Designing an antibody against the small subunit of exodeoxyribonuclease 7

The target is the small subunit of exodeoxyribonuclease 7 from Candidatus Cloacimonadota, or possibly one domain of it. Its site spans two helical stretches and a loop near the N-terminus, mixing charged side chains with hydrophobic ones.

Target sequence: MENTNPEELSFEEALKALEEIVDRLSNNANNLDEMLKLYARGVEYLKRCQAKLGEAEARIKILSEELPGKIQEMSNGS

Starting antibody Fv: VH: EVKLLESGGGLVQPGGSLKLSCAASGFSFKYFEMNWVRQAPGKGLEWIGEIIPGGDLTNYTPSLKDKFIISRDNAKNTLYLQMIKVRSEDTALYYCVRMIPFSVPSASWGQGTLVTVSA VL: QAVVTQESALTTSPGETVTLTCRSSTGAEISPRDANWVQEKPDHLFTGLIGGGGNRAPGVPARFSGSLIGDKAALTITGAQTEDEAIYFCALILSLVLVFGGGTKLTVL

Backbone model:
């Protein structure tokens, strides 16, 4: 986790923003200027989503090496 | 915790210009859209505009487009509002606002800086 | 440019249900995702309440709810409390522009 501060732009927040932007591109953009503004904003949140997914992938890889040890510890009581 | 501290307000004559600043802390400023909102005495809120995290796209309330320039310096965690050819109706508290796009409840507000336009 | 219209003032009593409304001056249909509500308390203390689809912000009491009634956005306070005395701003997203209403002063007596 690169930052545990609750004021980070989270994956869920970035994804919601991106989903809203895509929906508005489909439904509400009535001219080229609005479409270009929405697209530029969308790229920002897409990049953020991609960065957070990369962090999650790295973290899952670390946990996948730790999880077998945790499961072994839990199973010793049976 | 998110902290937004506006500064640069004060007395300005009609036709003058003024540049407001907002010092941001407690969050990763470069990843957030930032906004300016104002409130004239005894009036409601008026959204001025927004700037994307990268800083190279702005969007304004259409009637205010030629009156204001929003910019940001991500290295200094600072948001700016340049006011151009001010008029008496520009007298207001000016708020720096962090907001997730299209999500007003996500907003974090500064305390505001007062701009007074008087001859 | 569209104007967002709200009641200027409403009065209620503790325990009563009160509904504040908000509409575009053009009467255009409001998408649930475009209706937002903000509370202002003294001195200029702004708190987001309700966002797109009627979603309450974290920490906002369950007595606050958002809905659509015809061409209007509505903020309902079910069982108003004395601390709910405040100014309530509607904010609509219209053509990618955020437009605030004039605010409703809610008095709780």
């Amino acid at each position: 986790m690169e930052n545990t501060n609750p004021e980070e732009l989270s994956f869920e927040e970035a994804l919601k923003a991106l989903e809203e932007i895509v929906d508005r591109l489909s439904n509400n953009a009535n001219n080229l200027d609005e479409m270009l503004k929405l697209y530029a904003r969308g790229v920002e949140y897409l990049k953020r989503c991609q960065a957070k997914l990369g962090e999650a992938e790295a973290r899952i890889k670390i946990l996948s090496e730790e999880l077998p040890g945790k499961i072994q510890e839990m199973s010793n009581g049976s | 915790e998110v902290k937004l501290l506006e500064s640069g307000g004060g007395l300005v004559q009609p036709g003058g210009s003024l540049k407001l600043s907002c010092a941001a802390s407690g969050f990763s400023f470069k990843y957030f859209e930032m906004n300016w909102v104002r409130q004239a005495p005894g009036k409601g809120l008026e959204w001025i505009g927004e700037i994307i995290p990268g800083g190279d796209l702005t969007n304004y309330t259409p009637s205010l487009k030629d009156k204001f320039i929003i910019s940001r310096d991500n290295a200094k965690n600072t948001l700016y509002l340049q006011m151009i050819k001010v008029r008496s109706e520009d007298t207001a508290l000016y708020y720096c606002v962090r907001m997730i796009p299209f999500s007003v409840p996500s907003a974090s507000w500064g305390q505001g800086t007062l701009v007074t336009v008087s001859a | 440019q569209a104007v967002v219209t709200q009641e200027s003032a409403l009065t209620t009593s503790p325990g009563e249900t009160v509904t504040l409304t908000c509409r575009s001056s053009t009467g255009a249909e409001i998408s649930p995702r475009d209706a937002n509500w903000v509370q202002e308390k003294p001195d200029h203390l702004f708190t987001g309440l309700i966002g797109g689809g009627g979603n309450r912000a974290p920490g906002v009491p369950a007595r606050f709810s958002g809905s659509l009634i015809g061409d209007k956005a509505a903020l309902t306070i079910t069982g108003a409390q004395t601390e709910d005395e405040a100014i309530y701003f509607c904010a609509l997203i219209l053509s990618l522009v955020l437009v605030f209403g004039g605010g409703t002063k809610l008095t709780v007596l």

Numbering runs sequentially along each chain. Antibody residues carry VH or VL, and all others belong to the target. Every structure and binding change here is computed, and none is measured.

At the start, CDR-H1 meets E7, E8 and L9 in the target's loop, CDR-H2 lies along K37, R41 and E44, and CDR-H3 reaches both helices. VH E33 and VH E50 form salt bridges with R41, while VL contacts E20, D23, R24, E34 and L38. This is our first baseline, the best design so far against which each new one is compared.

Here VH T58P + VL L96E lowers predicted binding. In CDR-L3, the leucine rests against E34 and L38; the glutamate keeps L38 and forms salt bridges with R24 and R41. In CDR-H2, the proline gives up a faint contact with K37, and neighbouring VH L57 loses K37 too. The new charge pairs may not repay the cost of burying a carboxylate, or the proline may disturb its loop. The baseline stays.

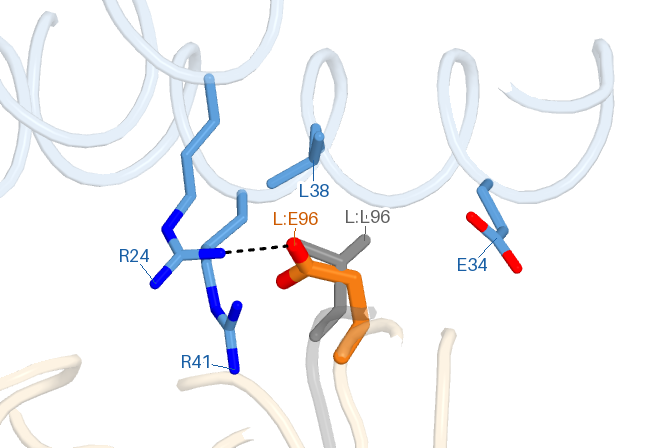
VL L96E beside R24, E34, L38 and R41, with the old side chain gray, the new one orange and target residues blue. Here and below, any dashes link polar atoms that lie close in one sampled model; some don't hold up in repeat predictions, and the text doesn't count them.

In the presence of VH S28T + VH Y31V, predicted binding appears enhanced. Both lie in CDR-H1. The threonine keeps the serine's hydrogen bond to E8 and adds a backbone-to-backbone bond with E7. The valine retains the tyrosine's contact with R48 but releases L9, which VH I100 now touches, and VH R98 bonds to the backbone of P6. These compact, beta-branched residues may seat the target's loop better, though we cannot divide the credit. This design becomes the baseline.

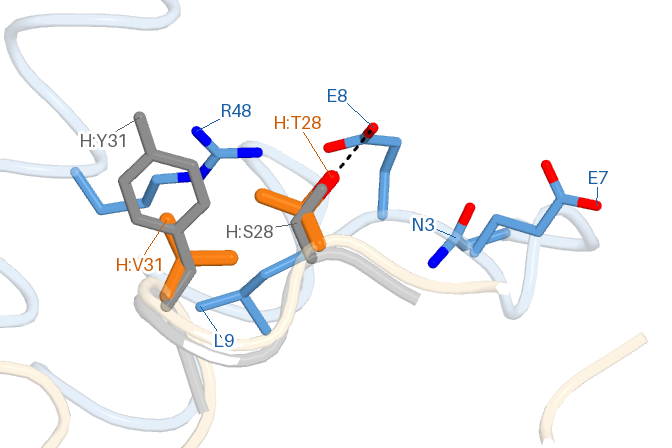
VH S28T + VH Y31V with E7, E8, L9 and R48.

The predicted binding call for VH G26T + VH I52L is no change. The threonine turns a glancing contact with E7 into a backbone hydrogen bond, and the leucine lies against R41 and E44 as the isoleucine does. VH R98 trades its bond to P6 for a salt bridge with E7, while VH I100 loses L9. Gains and losses seem to cancel, and neither mutation is kept.

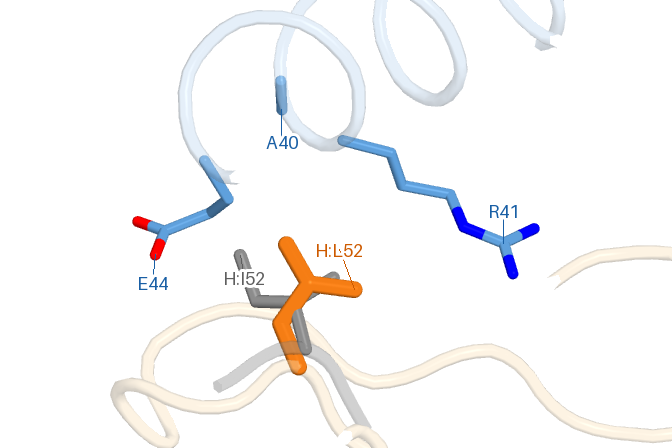
VH I52L with A40, R41 and E44.

VH P105R + VL L94I + VL L96E is expected to weaken binding. Unlike the proline, the CDR-H3 arginine reaches the target, bonding to the backbone of N5 and E8 and pairing with E13. VL position 94 has no lasting contact either way. The glutamate again loses E34 and keeps L38, now pairing with R41 alone. Its recurrence makes it a suspect, and added polar contacts evidently need not help. We keep the baseline.

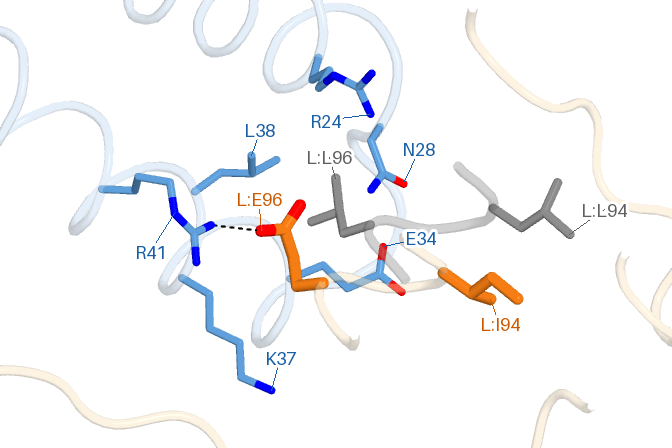
VL L96E + VL L94I with R24, E34, K37, L38 and R41.

Here VH G26K + VH F32L + VL S95Y sharply lowers predicted binding. No reliable complex is modelled, so we have only the old contacts to go on. VH F32 rests against E8 and L9, whereas VH G26 and VL S95 merely graze E7 and E34. Losing the ring could be costly, but so could crowding either small position. All three mutations are dropped.

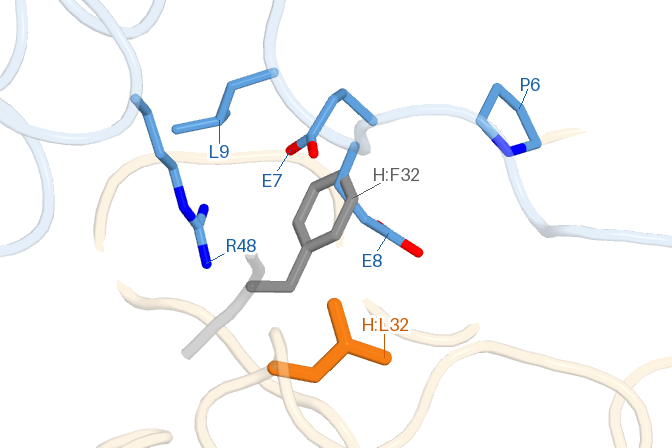
VH F32L with P6, E7, E8, L9 and R48.

In the presence of VH I100P + VH F102Y, predicted binding appears unaffected. The proline abandons the isoleucine's contacts with L9 and E13. The tyrosine keeps the phenylalanine's contacts with E20, R24 and R41 and adds I21, while CDR-H2 picks up A40. Packing gained in one place may offset packing lost in another. The baseline stands.

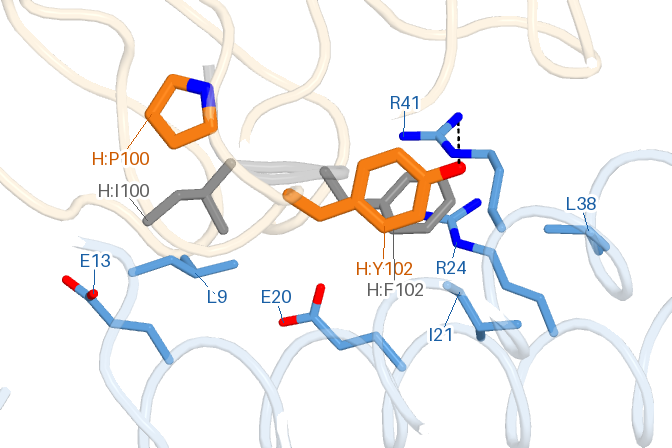
VH F102Y + VH I100P with L9, E13, E20, I21, R24 and R41.

The predicted binding call for VH I52H + VH T58V is a large loss, with no dependable placement of the antibody. The isoleucine lies against R41 and E44, and the threonine only skims K37. Since leucine is tolerated at VH position 52, a polar ring may fit poorly where an aliphatic chain suffices, though the valine could also be responsible. Neither is kept.

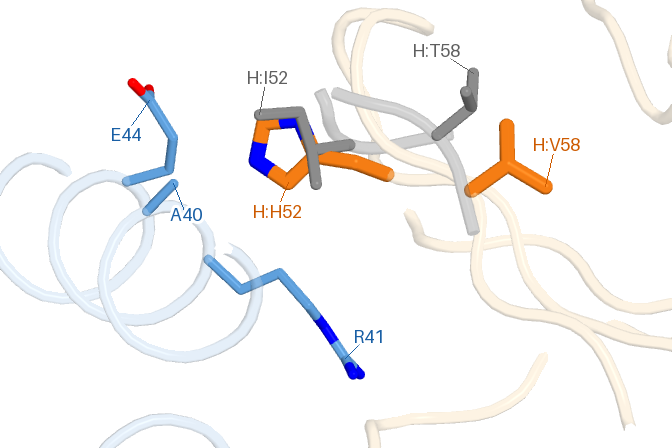
VH I52H + VH T58V near A40, R41 and E44.

VH F32V + VH G54R is expected to weaken binding greatly, and the complex is too uncertain to read. Valine removes the ring that covers E8 and L9. Arginine could in principle pair with E44, but it replaces a CDR-H2 glycine that only brushes that residue and may leave little room. The baseline is unchanged.

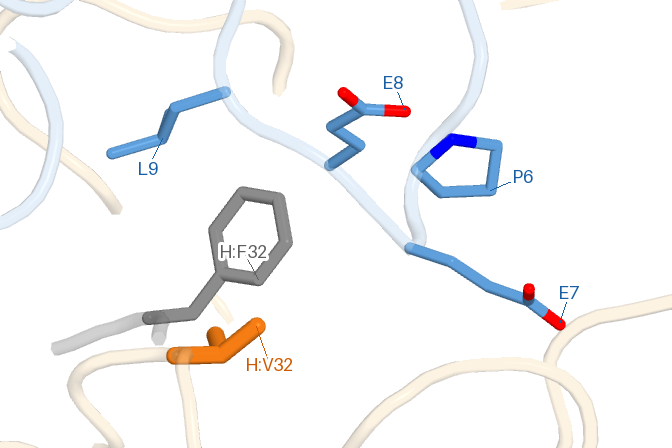
VH F32V with P6, E7, E8 and L9.

Here VH F32Y + VL R33F + VL S95N lowers predicted binding severely, again without a credible complex. The tyrosine adds a hydroxyl to the ring beside E8 and L9, and the asparagine replaces a serine at the edge of E34. In CDR-L1, phenylalanine cannot reproduce the arginine's salt bridges with E20 and D23. Each replacement of VH F32 accompanies a large loss, but none is isolated. This design is set aside.

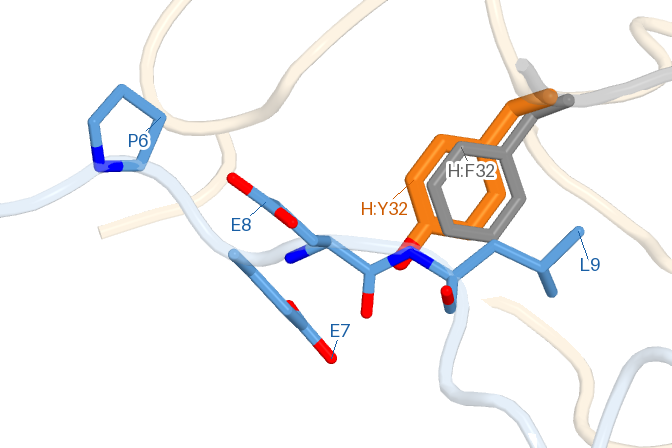
VH F32Y with P6, E7, E8 and L9.

In the presence of VH P101F + VH P105R + VL S95K, predicted binding appears enhanced. The proline at VH position 101 touches A17 and Y45. The phenylalanine instead spreads across E20, I21, R24, L38, R41 and Y45, with a backbone hydrogen bond to Y45, and takes over E20 from VH F102. A ring suits this patch, where hydrophobic residues lie among the carbon stems of charged ones.

The new arginine sits near the like-charged K16, and the lysine, like the serine before it, hardly reaches E34. The phenylalanine is therefore the likeliest source of the gain, although this is an inference. All three mutations enter the baseline.

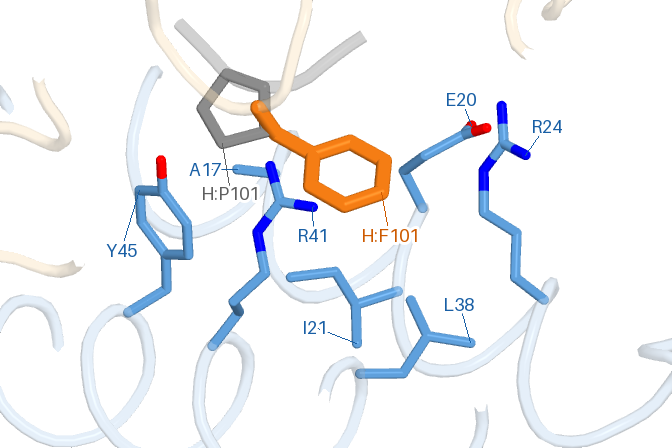
VH P101F with A17, E20, I21, R24, L38, R41 and Y45.

The predicted binding call for VH I100L + VL L96E is a large loss, and no trustworthy complex emerges. In this baseline VH I100 contacts L9, E13 and Y45, and VL L96 contacts E34 and L38. Reshaping one hydrophobic contact while charging another may be too much. Every design with VL L96E has lost ground, despite different partners. The baseline holds.

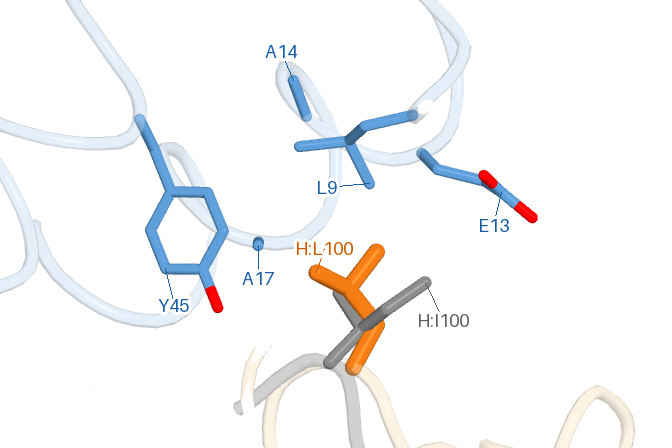
VH I100L with L9, E13, A17 and Y45.

VH I52L + VH G54S + VL S31N is expected to leave binding as is. The leucine extends the isoleucine's contact with E44 to A40 and R41, and the serine hydrogen-bonds to E44, which the glycine only grazes. VL position 31 stays clear of the target. VH E50 loses some packing against R41, but the contacts do not clearly explain the lack of gain. Nothing is carried forward.

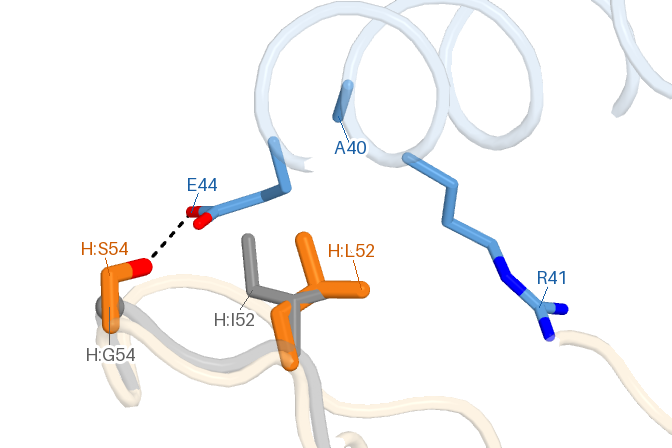
VH I52L + VH G54S with A40, R41 and E44.

Here VH P53L + VH I100V + VL I93V lowers predicted binding. The leucine adds Y45 to the proline's contact with E44. Each valine, however, is a carbon shorter than the isoleucine it replaces: the VH one loses E13, and the VL one scarcely reaches R24. VH V2 and VH G26 also release E7. Thinner packing or an altered CDR-H2 shape could explain the loss, and we keep the baseline.

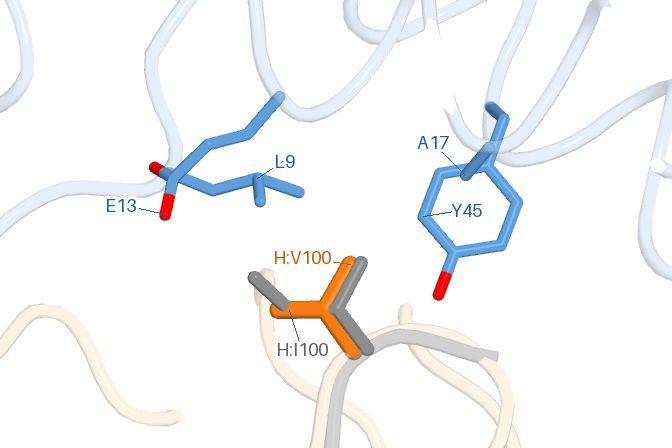
VH I100V with L9, E13, A17 and Y45.

In the presence of VH E33M + VH N59D, predicted binding appears unaffected. Methionine gives up the glutamate's salt bridge with R41 and hydrogen bond to Y45, but lies against both residues and E44. Aspartate replaces the asparagine's hydrogen bond to K37 with salt bridges to K37 and R41. Moving the negative charge may thus compensate for removing it. The pair is not adopted.

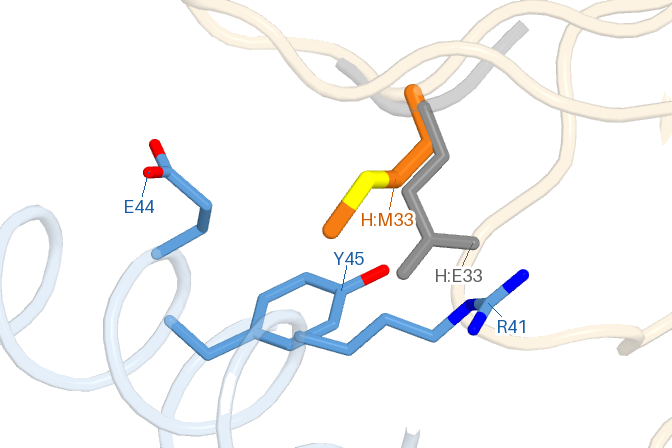
VH E33M with R41, E44 and Y45.

The predicted binding call for VH G54S + VH I100L is a loss. The serine again bonds to E44. The leucine keeps L9 and E13 but loses Y45, and VH F102 loses R41. Because the serine also appears in a neutral design, suspicion falls on the leucine, whose different branching may suit this spot less well. The baseline remains.

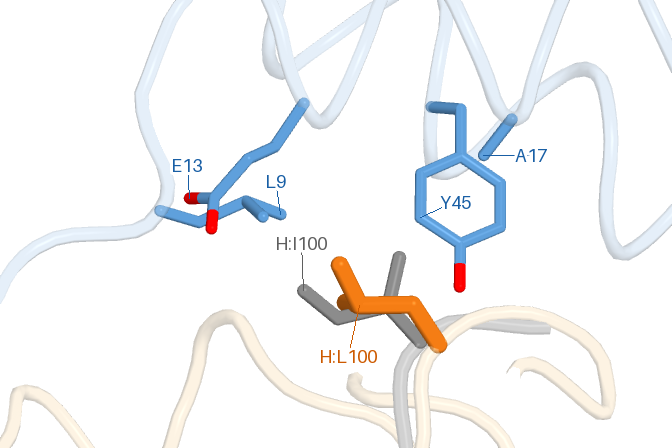
VH I100L with L9, E13, A17 and Y45.

VH L57A + VH F102L is expected to leave binding as is. Alanine loses the leucine's contact with K37 and just brushes A40. Leucine at VH position 102 loses the ring's contact with R41, and VL I93 slips off R24. These contacts seem dispensable here, perhaps because VH F101 covers both arginines. With no gain, the baseline stays.

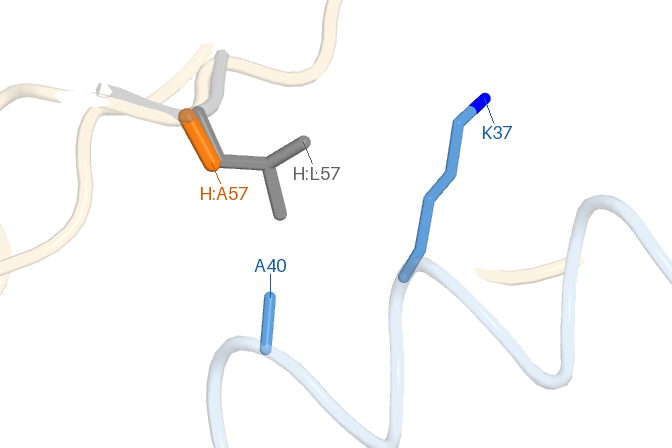
VH L57A with K37 and A40.

Here VH T28S + VH P53Y sharply lowers predicted binding. The serine keeps the backbone bond with E7 but only touches E8, without the threonine's hydrogen bond. The tyrosine retains the proline's contact with E44 and bonds to its backbone, while VH V2 loses E7. These small shifts do not explain so large a drop, though both replacements of VH P53 accompany losses. The design is discarded.

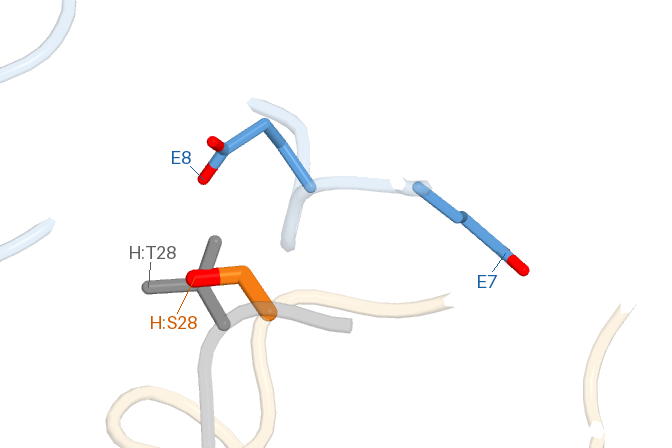
VH T28S with E7 and E8.

The best design overall is thus VH S28T + VH Y31V + VH P101F + VH P105R + VL S95K. Its interface is modelled with confidence, and it is predicted to bind far better than the start.

Final sequence: VH: EVKLLESGGGLVQPGGSLKLSCAASGFTFKVFEMNWVRQAPGKGLEWIGEIIPGGDLTNYTPSLKDKFIISRDNAKNTLYLQMIKVRSEDTALYYCVRMIFFSVRSASWGQGTLVTVSA VL: QAVVTQESALTTSPGETVTLTCRSSTGAEISPRDANWVQEKPDHLFTGLIGGGGNRAPGVPARFSGSLIGDKAALTITGAQTEDEAIYFCALILKLVLVFGGGTKLTVL

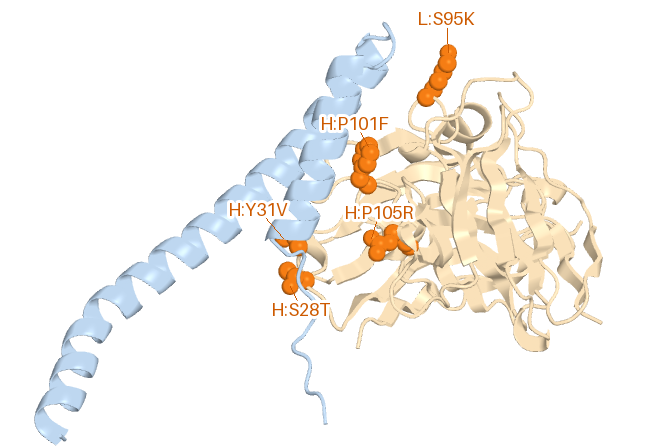
The whole final complex, with the target pale blue, the antibody pale orange and side chains that differ from the start as orange spheres.

What do the predictions favor against this target? Between the helices, they favor an aromatic ring at VH position 101, covering I21, L38 and Y45, with VH I100 beside it. At the target's loop, they favor VH T28 for hydrogen bonds to E7 and E8, a compact VH V31, and VH F32 against L9. Charges should stay complementary, with acids such as VH E33 and VH E50 near R41, VL D34 near R24, and VL R33 near D23. VH position 52 accepts either isoleucine or leucine, and VL position 96 appears to prefer leucine against L38.

The predictions argue against glutamate at VL position 96, replacing VH F32 or VH P53, histidine or arginine at VH positions 52 and 54 respectively, and leucine or valine at VH position 100 beside the new ring. Since mutations always come in groups, each warning is an inference. Overall, the models favor close packing with loop hydrogen bonds, and extra salt bridges do not reliably improve predicted binding.